The target is a bacterial DUF2914 domain-containing protein: MRHFIKFALLIVTLSLGNSAIAGSVARALFTVGVDNREPVIMITSISADSYDSISFFTELTDLNGHTVTHQWMFNDKVMFEKSFEVGGARWRVWTSKTLIPSWTGTWTVNVLDDDRTTLESKSFEYN

The starting design is a 77-residue minibinder: MKIEVSQEREGDEDYAAIVISSRDKGGDYERAEEILIKIESEDEVRAVAEEVYDAARRKYNVRIYERDRTFYLDVDD

This is the structural model for those sequences.
């Protein structure tokens, strides 16, 4: 009887250890620059008079083996897309895009999994 | 490091889109940067790609090829 209790507890722990690890986006933010593989400062807007590009930084956790996409959107149009094959359990990816002054408004970057499911979505204002 | 040069049209304006991407070997880090350069016509995309090639090959081994109106540069950095 005590062996069955210990065996049942071991089965429960093995079952928990056999659970699939769900991947996620640990960080997602806009920044004016990336230094030493880390974003310098998080921003939510930039002025077209001062800047002509912006960067989007993500840290991916447990998405190794997935193809992850940064999809830059403006006015419901895909303006730039870049896909990355994630090579490890912790993976940092950033993209940047030149912005034309006529593109003032809300920009959105969608972080897509390999099945095109949206893992994360962030926006910034280009003024 | 990989560089792609292609045309991007916005309204009546043409741009050469330069996409520079790299993956840190043995690391956990990747990047891709898109740079737009205003051009007068799509014919200038080749000229832009050749300028990027000439600049890169001063320092690195570079291969250039064209497929489907996109110029690809494989840079051994």
């Amino acid at each position: 009887m005590r062996h069955f209790i210990k065996f049942a507890l071991l089965i429960v722990t093995l079952s928990l250890g056999n659970s699939a690890i769900a991947g996620s986006v640990a960080r997602a933010l806009f920044t004016v620059g990336v230094d030493n593989r880390e974003p310098v400062i998080m921003i939510t807007s930039i002025s077209a008079d001062s800047y002509d590009s912006i960067s989007f930084f993500t840290e991916l956790t447990d998405l190794n083996g997935h193809t992850v996409t940064h999809q830059w959107m403006f006015n419901d149009k895909v303006m730039f897309e870049k896909s990355f094959e994630v090579g490890g359990a912790r993976w940092r990816v950033w993209t940047s895009k030149t912005l034309i002054p006529s593109w003032t408004g809300t920009w959105t970057v969608n972080v897509l999994d390999d099945d095109r499911t949206t893992l994360e979505s962030k926006s910034f204002e280009y003024n | 490091m990989k560089i792609e040069v292609s045309q991007e049209r916005e309204g009546d304006e043409d741009y050469a889109a330069i996409v520079i991407s790299s993956r840190d070997k043995g690391g956990d880090y990747e990047r891709a940067e898109e740079i737009l350069i205003k051009i007068e016509s799509e014919d200038e995309v080749r000229a832009v790609a050749e300028e990027v090639y000439d600049a890169a090959r001063r320092k690195y081994n570079v291969r250039i090829y064209e497929r489907d109106r996109t110029f690809y540069l494989d840079v051994d950095d």

The site is the edge of a β-sheet. The binder's third strand runs alongside target residues R92 to T98, joined to them by backbone hydrogen bonds. Around this seam, the target presents aromatic side chains (F80, F84, W91, W94, W103) and basic ones (R37, K82, R90, R92, K97).

Every structure and mutational effect here is computed by a model rather than measured. Each design is compared with the parent sequence, the best so far, and a mutation carries forward only if it improves the prediction.

## Design 1: R23N

Binder R23, in the second strand, lies against target W91 and hydrogen-bonds to the backbone of target E85. With R23N, computed binding goes down. Asparagine makes no lasting contact, probably because it is too short, and binder E30 loses its hydrogen bond to W91. A new hydrogen bond from binder S21 to target K82 does not make up the difference.

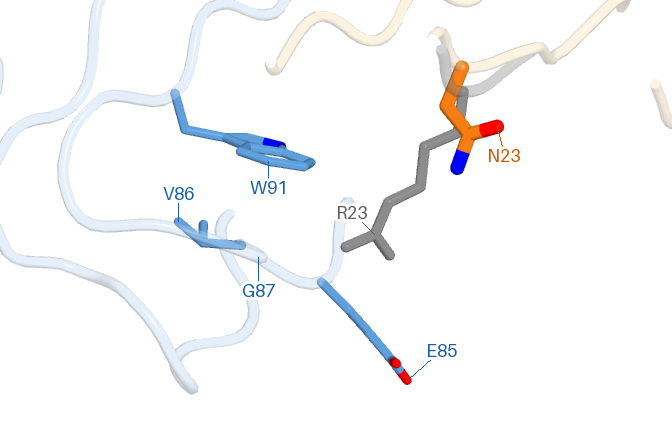
R23N near target E85 and W91, with the old side chain gray, the new one orange and target residues blue. Here and below, any dashes link polar atoms that lie close in one sampled model; the text follows the consensus of the predictions, so the two can differ.

## Design 2: A32Y

A32Y enlarges a third-strand residue that touches target K82 and F84 and pairs with the backbone of W94 and S96. This design comes out behind in the prediction. Tyrosine adds contacts with target V93 and T95, but binder R23 and Y29 lose hydrogen bonds, and binder E30 leaves F84. The ring seems to fit only at its neighbors' expense.

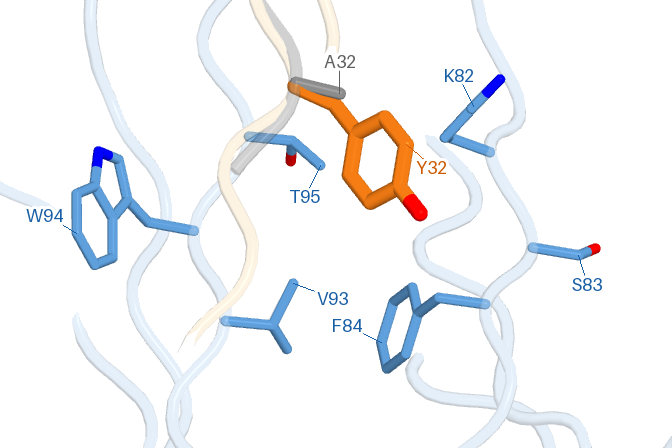
A32Y among target K82, F84, V93 and T95.

## Design 3: E30I

Binder E30 rests on target F84 and W91, hydrogen-bonds to W91, and pairs with the backbone of R92 and W94. E30I is predicted to diminish binding. Isoleucine preserves the packing and pairing, but its side chain cannot hydrogen-bond, and binder R23 also loses its bond to target E85. A polar group appears useful here.

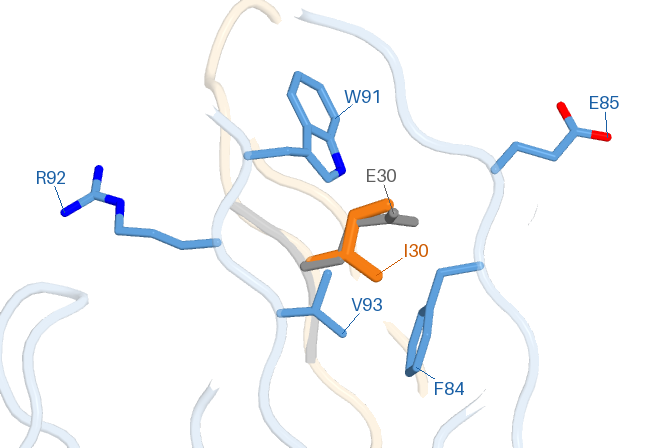
E30I beside target F84, W91 and R92.

## Design 4: R31P

R31P replaces a third-strand arginine that leans on target W94. Predicted affinity falls sharply, and the model cannot place the binder reliably. Proline lacks a backbone NH and restricts backbone angles, so it probably distorts the strand that pairs with the target.

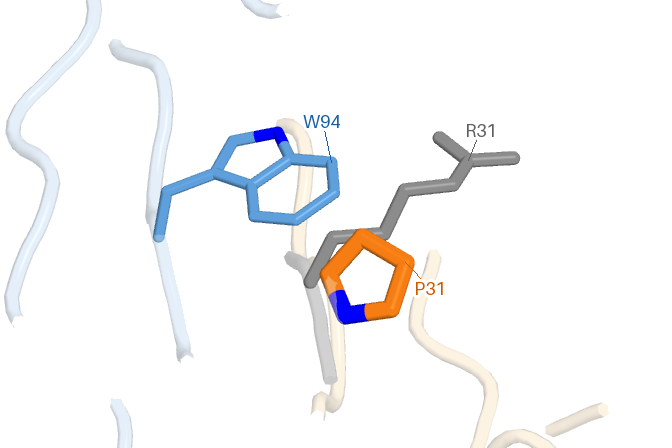
R31P with target W94.

## Design 5: I35Y

Binder I35 only grazes target T98. Changing it to tyrosine leaves computed binding about where it was. The ring is just as peripheral, and binder L36 loses a backbone hydrogen bond to T98 at no evident cost. The parent sequence keeps I35.

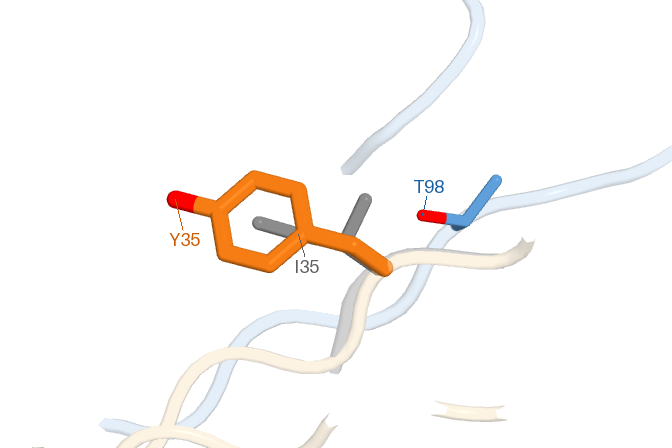
I35Y near target T98.

## Design 6: D24Y

In a binder loop, D24 forms a salt bridge with target R37. The D24Y design is less likely to bind, by the model. Tyrosine finds no stable partner, although binder S21 gains its bond to target K82. Losing the charge pair is the likely cost.

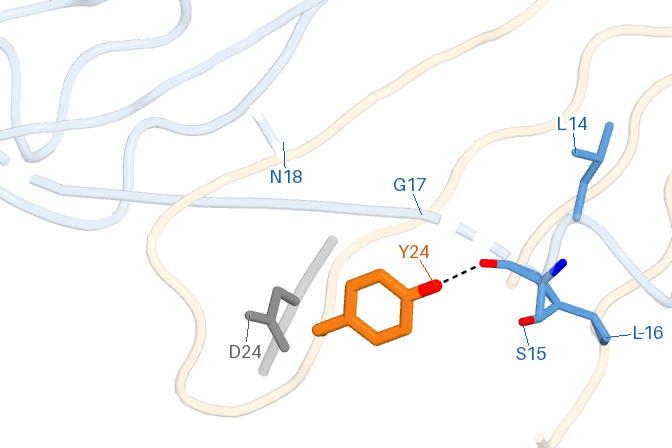
D24Y, with the old binder laid onto the new pose and target L14 to N18 drawn.

## Design 7: I35L

I35L reshapes the binder side chain at the fringe of target T98. The prediction is essentially unchanged, so the mutation is dropped. Leucine, like tyrosine, scarcely reaches the target, suggesting that this side chain contributes little to the interface.

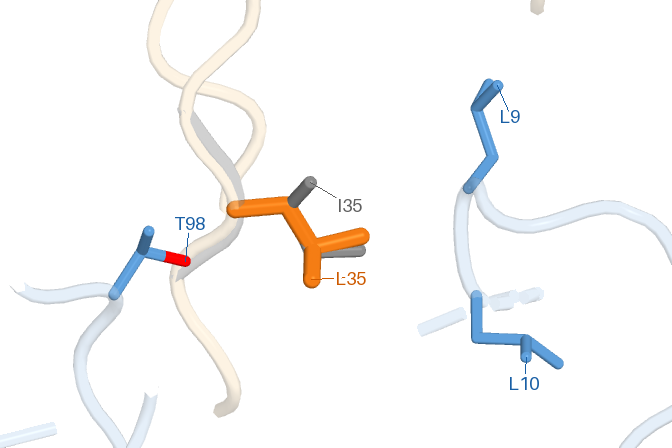
I35L, with the old binder laid onto the new pose and target L9, L10 and T98 drawn.

## Design 8: Y29V

Binder Y29 nestles against target V34, R37 and W94 and hydrogen-bonds to W94. Predicted affinity falls with Y29V. Valine touches R37, R92 and W94 but loses V34 and the hydrogen bond, while binder E33 shifts from target W94 to S96. Although valine suits a β-strand, it probably covers this patch less well than an aromatic ring.

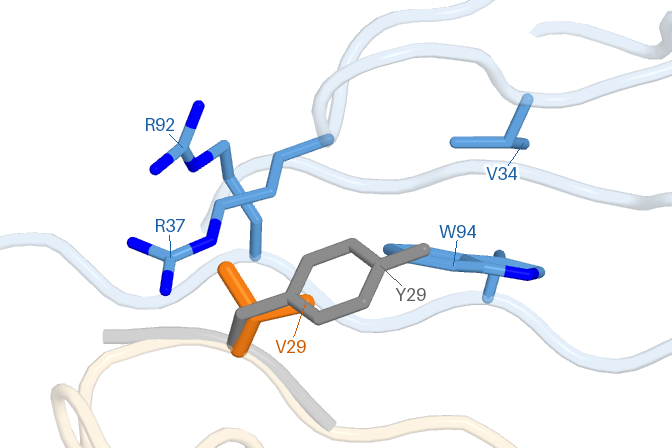
Y29V among target V34, R37, R92 and W94.

## Design 9: E4K

E4K reverses the charge of a first-strand residue that forms a salt bridge with target K82. The design comes out roughly level with the parent sequence in the prediction and is not kept. The new lysine has no persistent partner, and K82 hydrogen-bonds to binder S21 instead. This salt bridge appears dispensable.

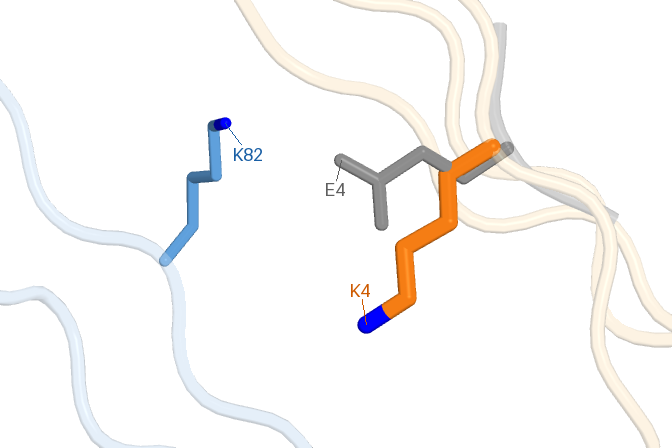
E4K near target K82.

## Design 10: R31S

R31S puts a small polar residue where the binder's arginine meets target W94. Computed binding goes up, and this design becomes the parent sequence. Serine still touches W94, binder S21 bonds to target K82, and binder E33 loses contact with W94.

The S21 bond also appears in designs that fall behind, so the contacts alone do not explain the gain. Removing a positive charge near a basic surface may help, provided the replacement, unlike proline, leaves the strand intact.

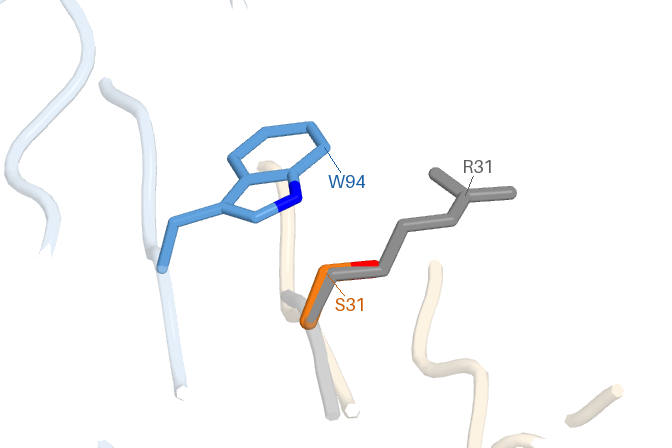
R31S beside target W94.

## Design 11: R23F

R23F brings an aromatic ring to the position where the binder's arginine contacts target W91 and the E85 backbone. By the model, this design is far less likely to bind. Phenylalanine does not settle on the target, and binder Y29 and E30 lose their side-chain hydrogen bonds to target W94 and W91, respectively. Together with R23N, this suggests that the position needs both arginine's reach and its hydrogen-bonding tip.

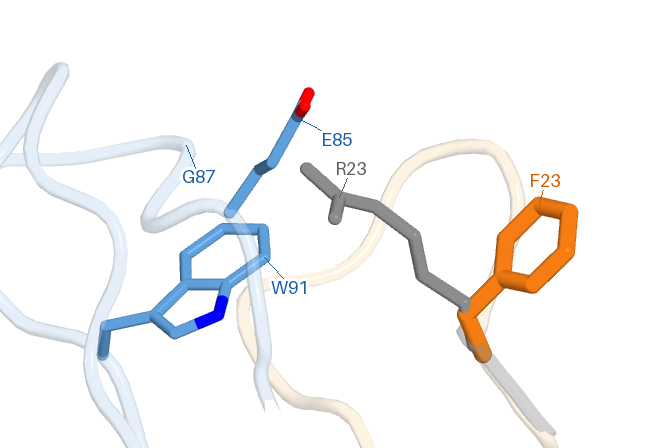
R23F near target E85, G87 and W91.

## Design 12: E10D

Binder E10 touches target W103 and hydrogen-bonds to it. Shortening it with E10D makes no appreciable difference to predicted affinity. Aspartate keeps the same interactions, so either acid seems to serve. E10 stays in the parent sequence.

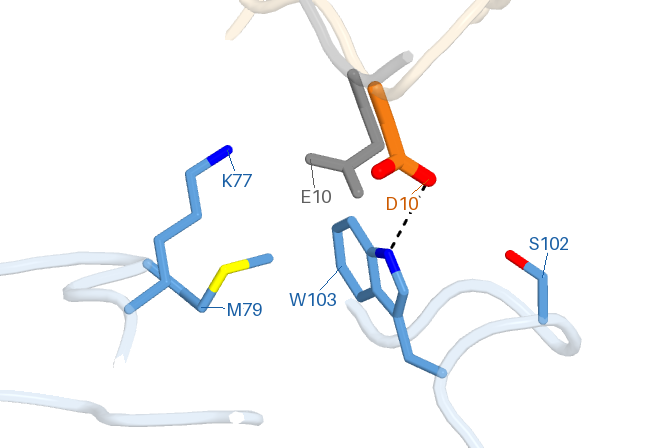
E10D near target M79, S102 and W103.

## Design 13: D28G

D28G removes a loop side chain that forms salt bridges with target R90 and R92 and rests against W91. The residue also pairs with the backbone of R92. The mutation is predicted to boost binding, and it joins R31S in the parent sequence.

Glycine retains only the backbone pairing, while binder K25 comes into contact with target W91. The gain is hard to read from these contacts. One possibility is that glycine's conformational freedom lets the loop enter the third strand with less strain.

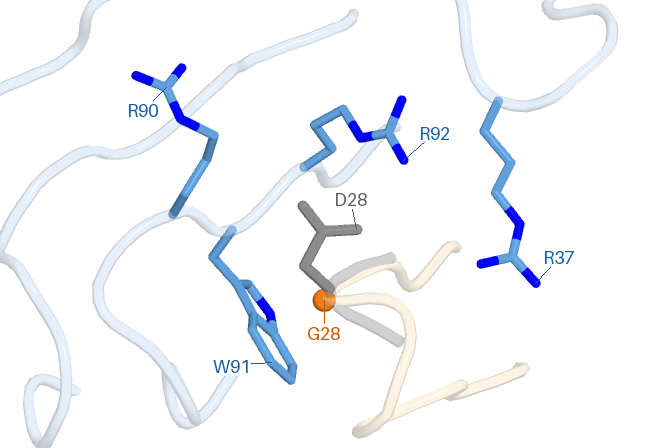
D28G beside target R90, W91 and R92.

## Design 14: Y29G

In the current parent sequence, Y29 lies against target R37 and W94 and hydrogen-bonds to W94. Y29G comes out far behind in the prediction. Glycine merely brushes target W91 and R92, and W91 loses both its contact with binder K25 and its hydrogen bond to binder E30. The trend from tyrosine through valine to glycine suggests that side-chain bulk matters here. Another glycine beside G28 may also loosen the strand.

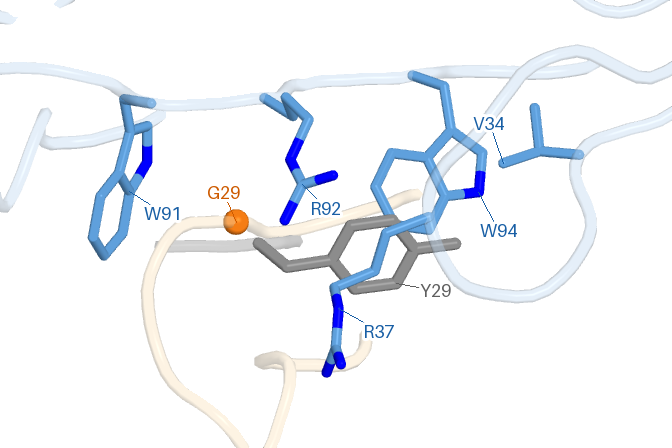
Y29G among target R37, W91, R92 and W94.

## Design 15: E34N

Binder E34 touches target F80, forms a salt bridge with K97, and pairs with the backbone of S96 and T98. With E34N, predicted affinity rises, and the mutation is carried forward with R31S and D28G.

Asparagine preserves the pairing and the F80 contact, and it now lies against K97 and hydrogen-bonds to it. Binder E33 regains target W94, while binder K25 leaves target W91. The shorter, neutral amide may fit beside the lysine more snugly than the acid does.

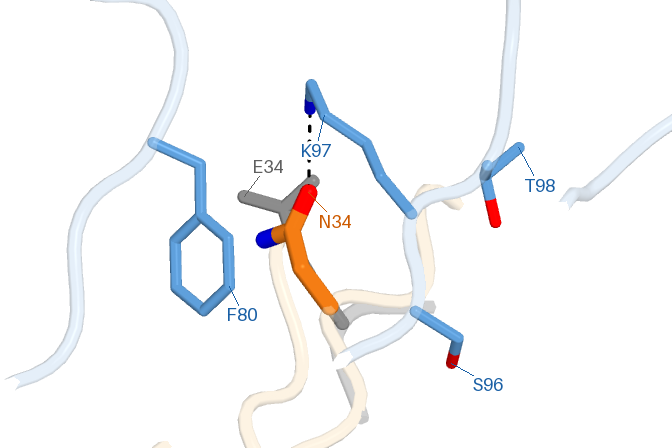
E34N beside target F80, S96, K97 and T98.

## Design 16: E30S

E30S trims the binder glutamate that sits on target F84 and W91 and hydrogen-bonds to W91. Computed binding holds about steady, and the parent sequence is retained. Serine gives up the packing against W91 but keeps that hydrogen bond, the F84 contact and the backbone pairing. Set beside E30I, this suggests that hydrogen bonding matters more here than size or charge. Binder Y29 loses its contact with target V34 and its hydrogen bond to W94, so neither seems essential.

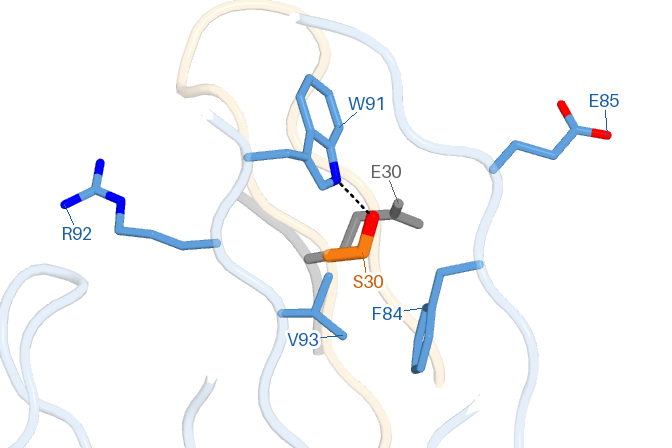
E30S beside target F84, W91 and R92.

## What the target wants

The best design combines R31S, D28G and E34N and comes out far ahead of the start in the prediction: MKIEVSQEREGDEDYAAIVISSRDKGGGYESAENILIKIESEDEVRAVAEEVYDAARRKYNVRIYERDRTFYLDVDD

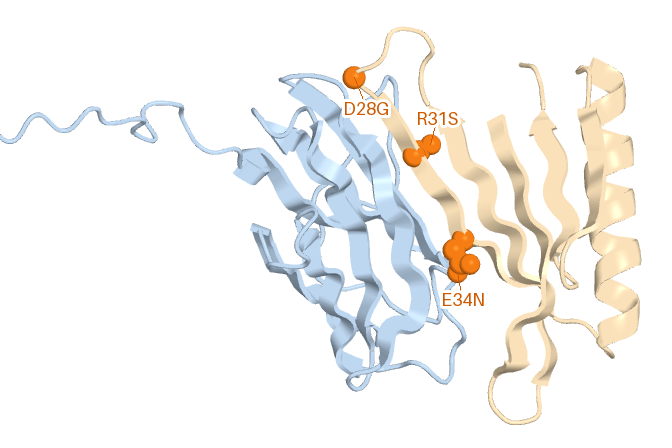
The final complex, with the target pale blue, the binder pale orange and the changes R31S, D28G and E34N as orange spheres.

The predictions favor a binder that extends the target's sheet, with binder positions 28, 30, 32, 34 and 36 making backbone hydrogen bonds along target R92 to T98. Within that binder segment, they favor glycine at 28, a large side chain such as tyrosine at 29, and a hydrogen-bonding group at 30 facing target W91. Small residues suit 31 and 32, and a neutral amide at 34 suits target K97.

Outside this segment, the model prefers binder R23 reaching the target E85 backbone and binder D24 pairing with target R37. Binder Y15, V19 and L36 cover hydrophobic surface around target F80, I100 and W103, though no design tests them. Binder positions 4, 10 and 35 tolerate the mutations tried.

The predictions argue against proline in the pairing strand, a bulky ring at 32, a purely hydrophobic side chain at 30, shrinking Y29, and giving up the polar contacts of R23 or D24. Although the site is basic, they do not reward every salt bridge, so each acidic binder residue has to be judged in its own surroundings.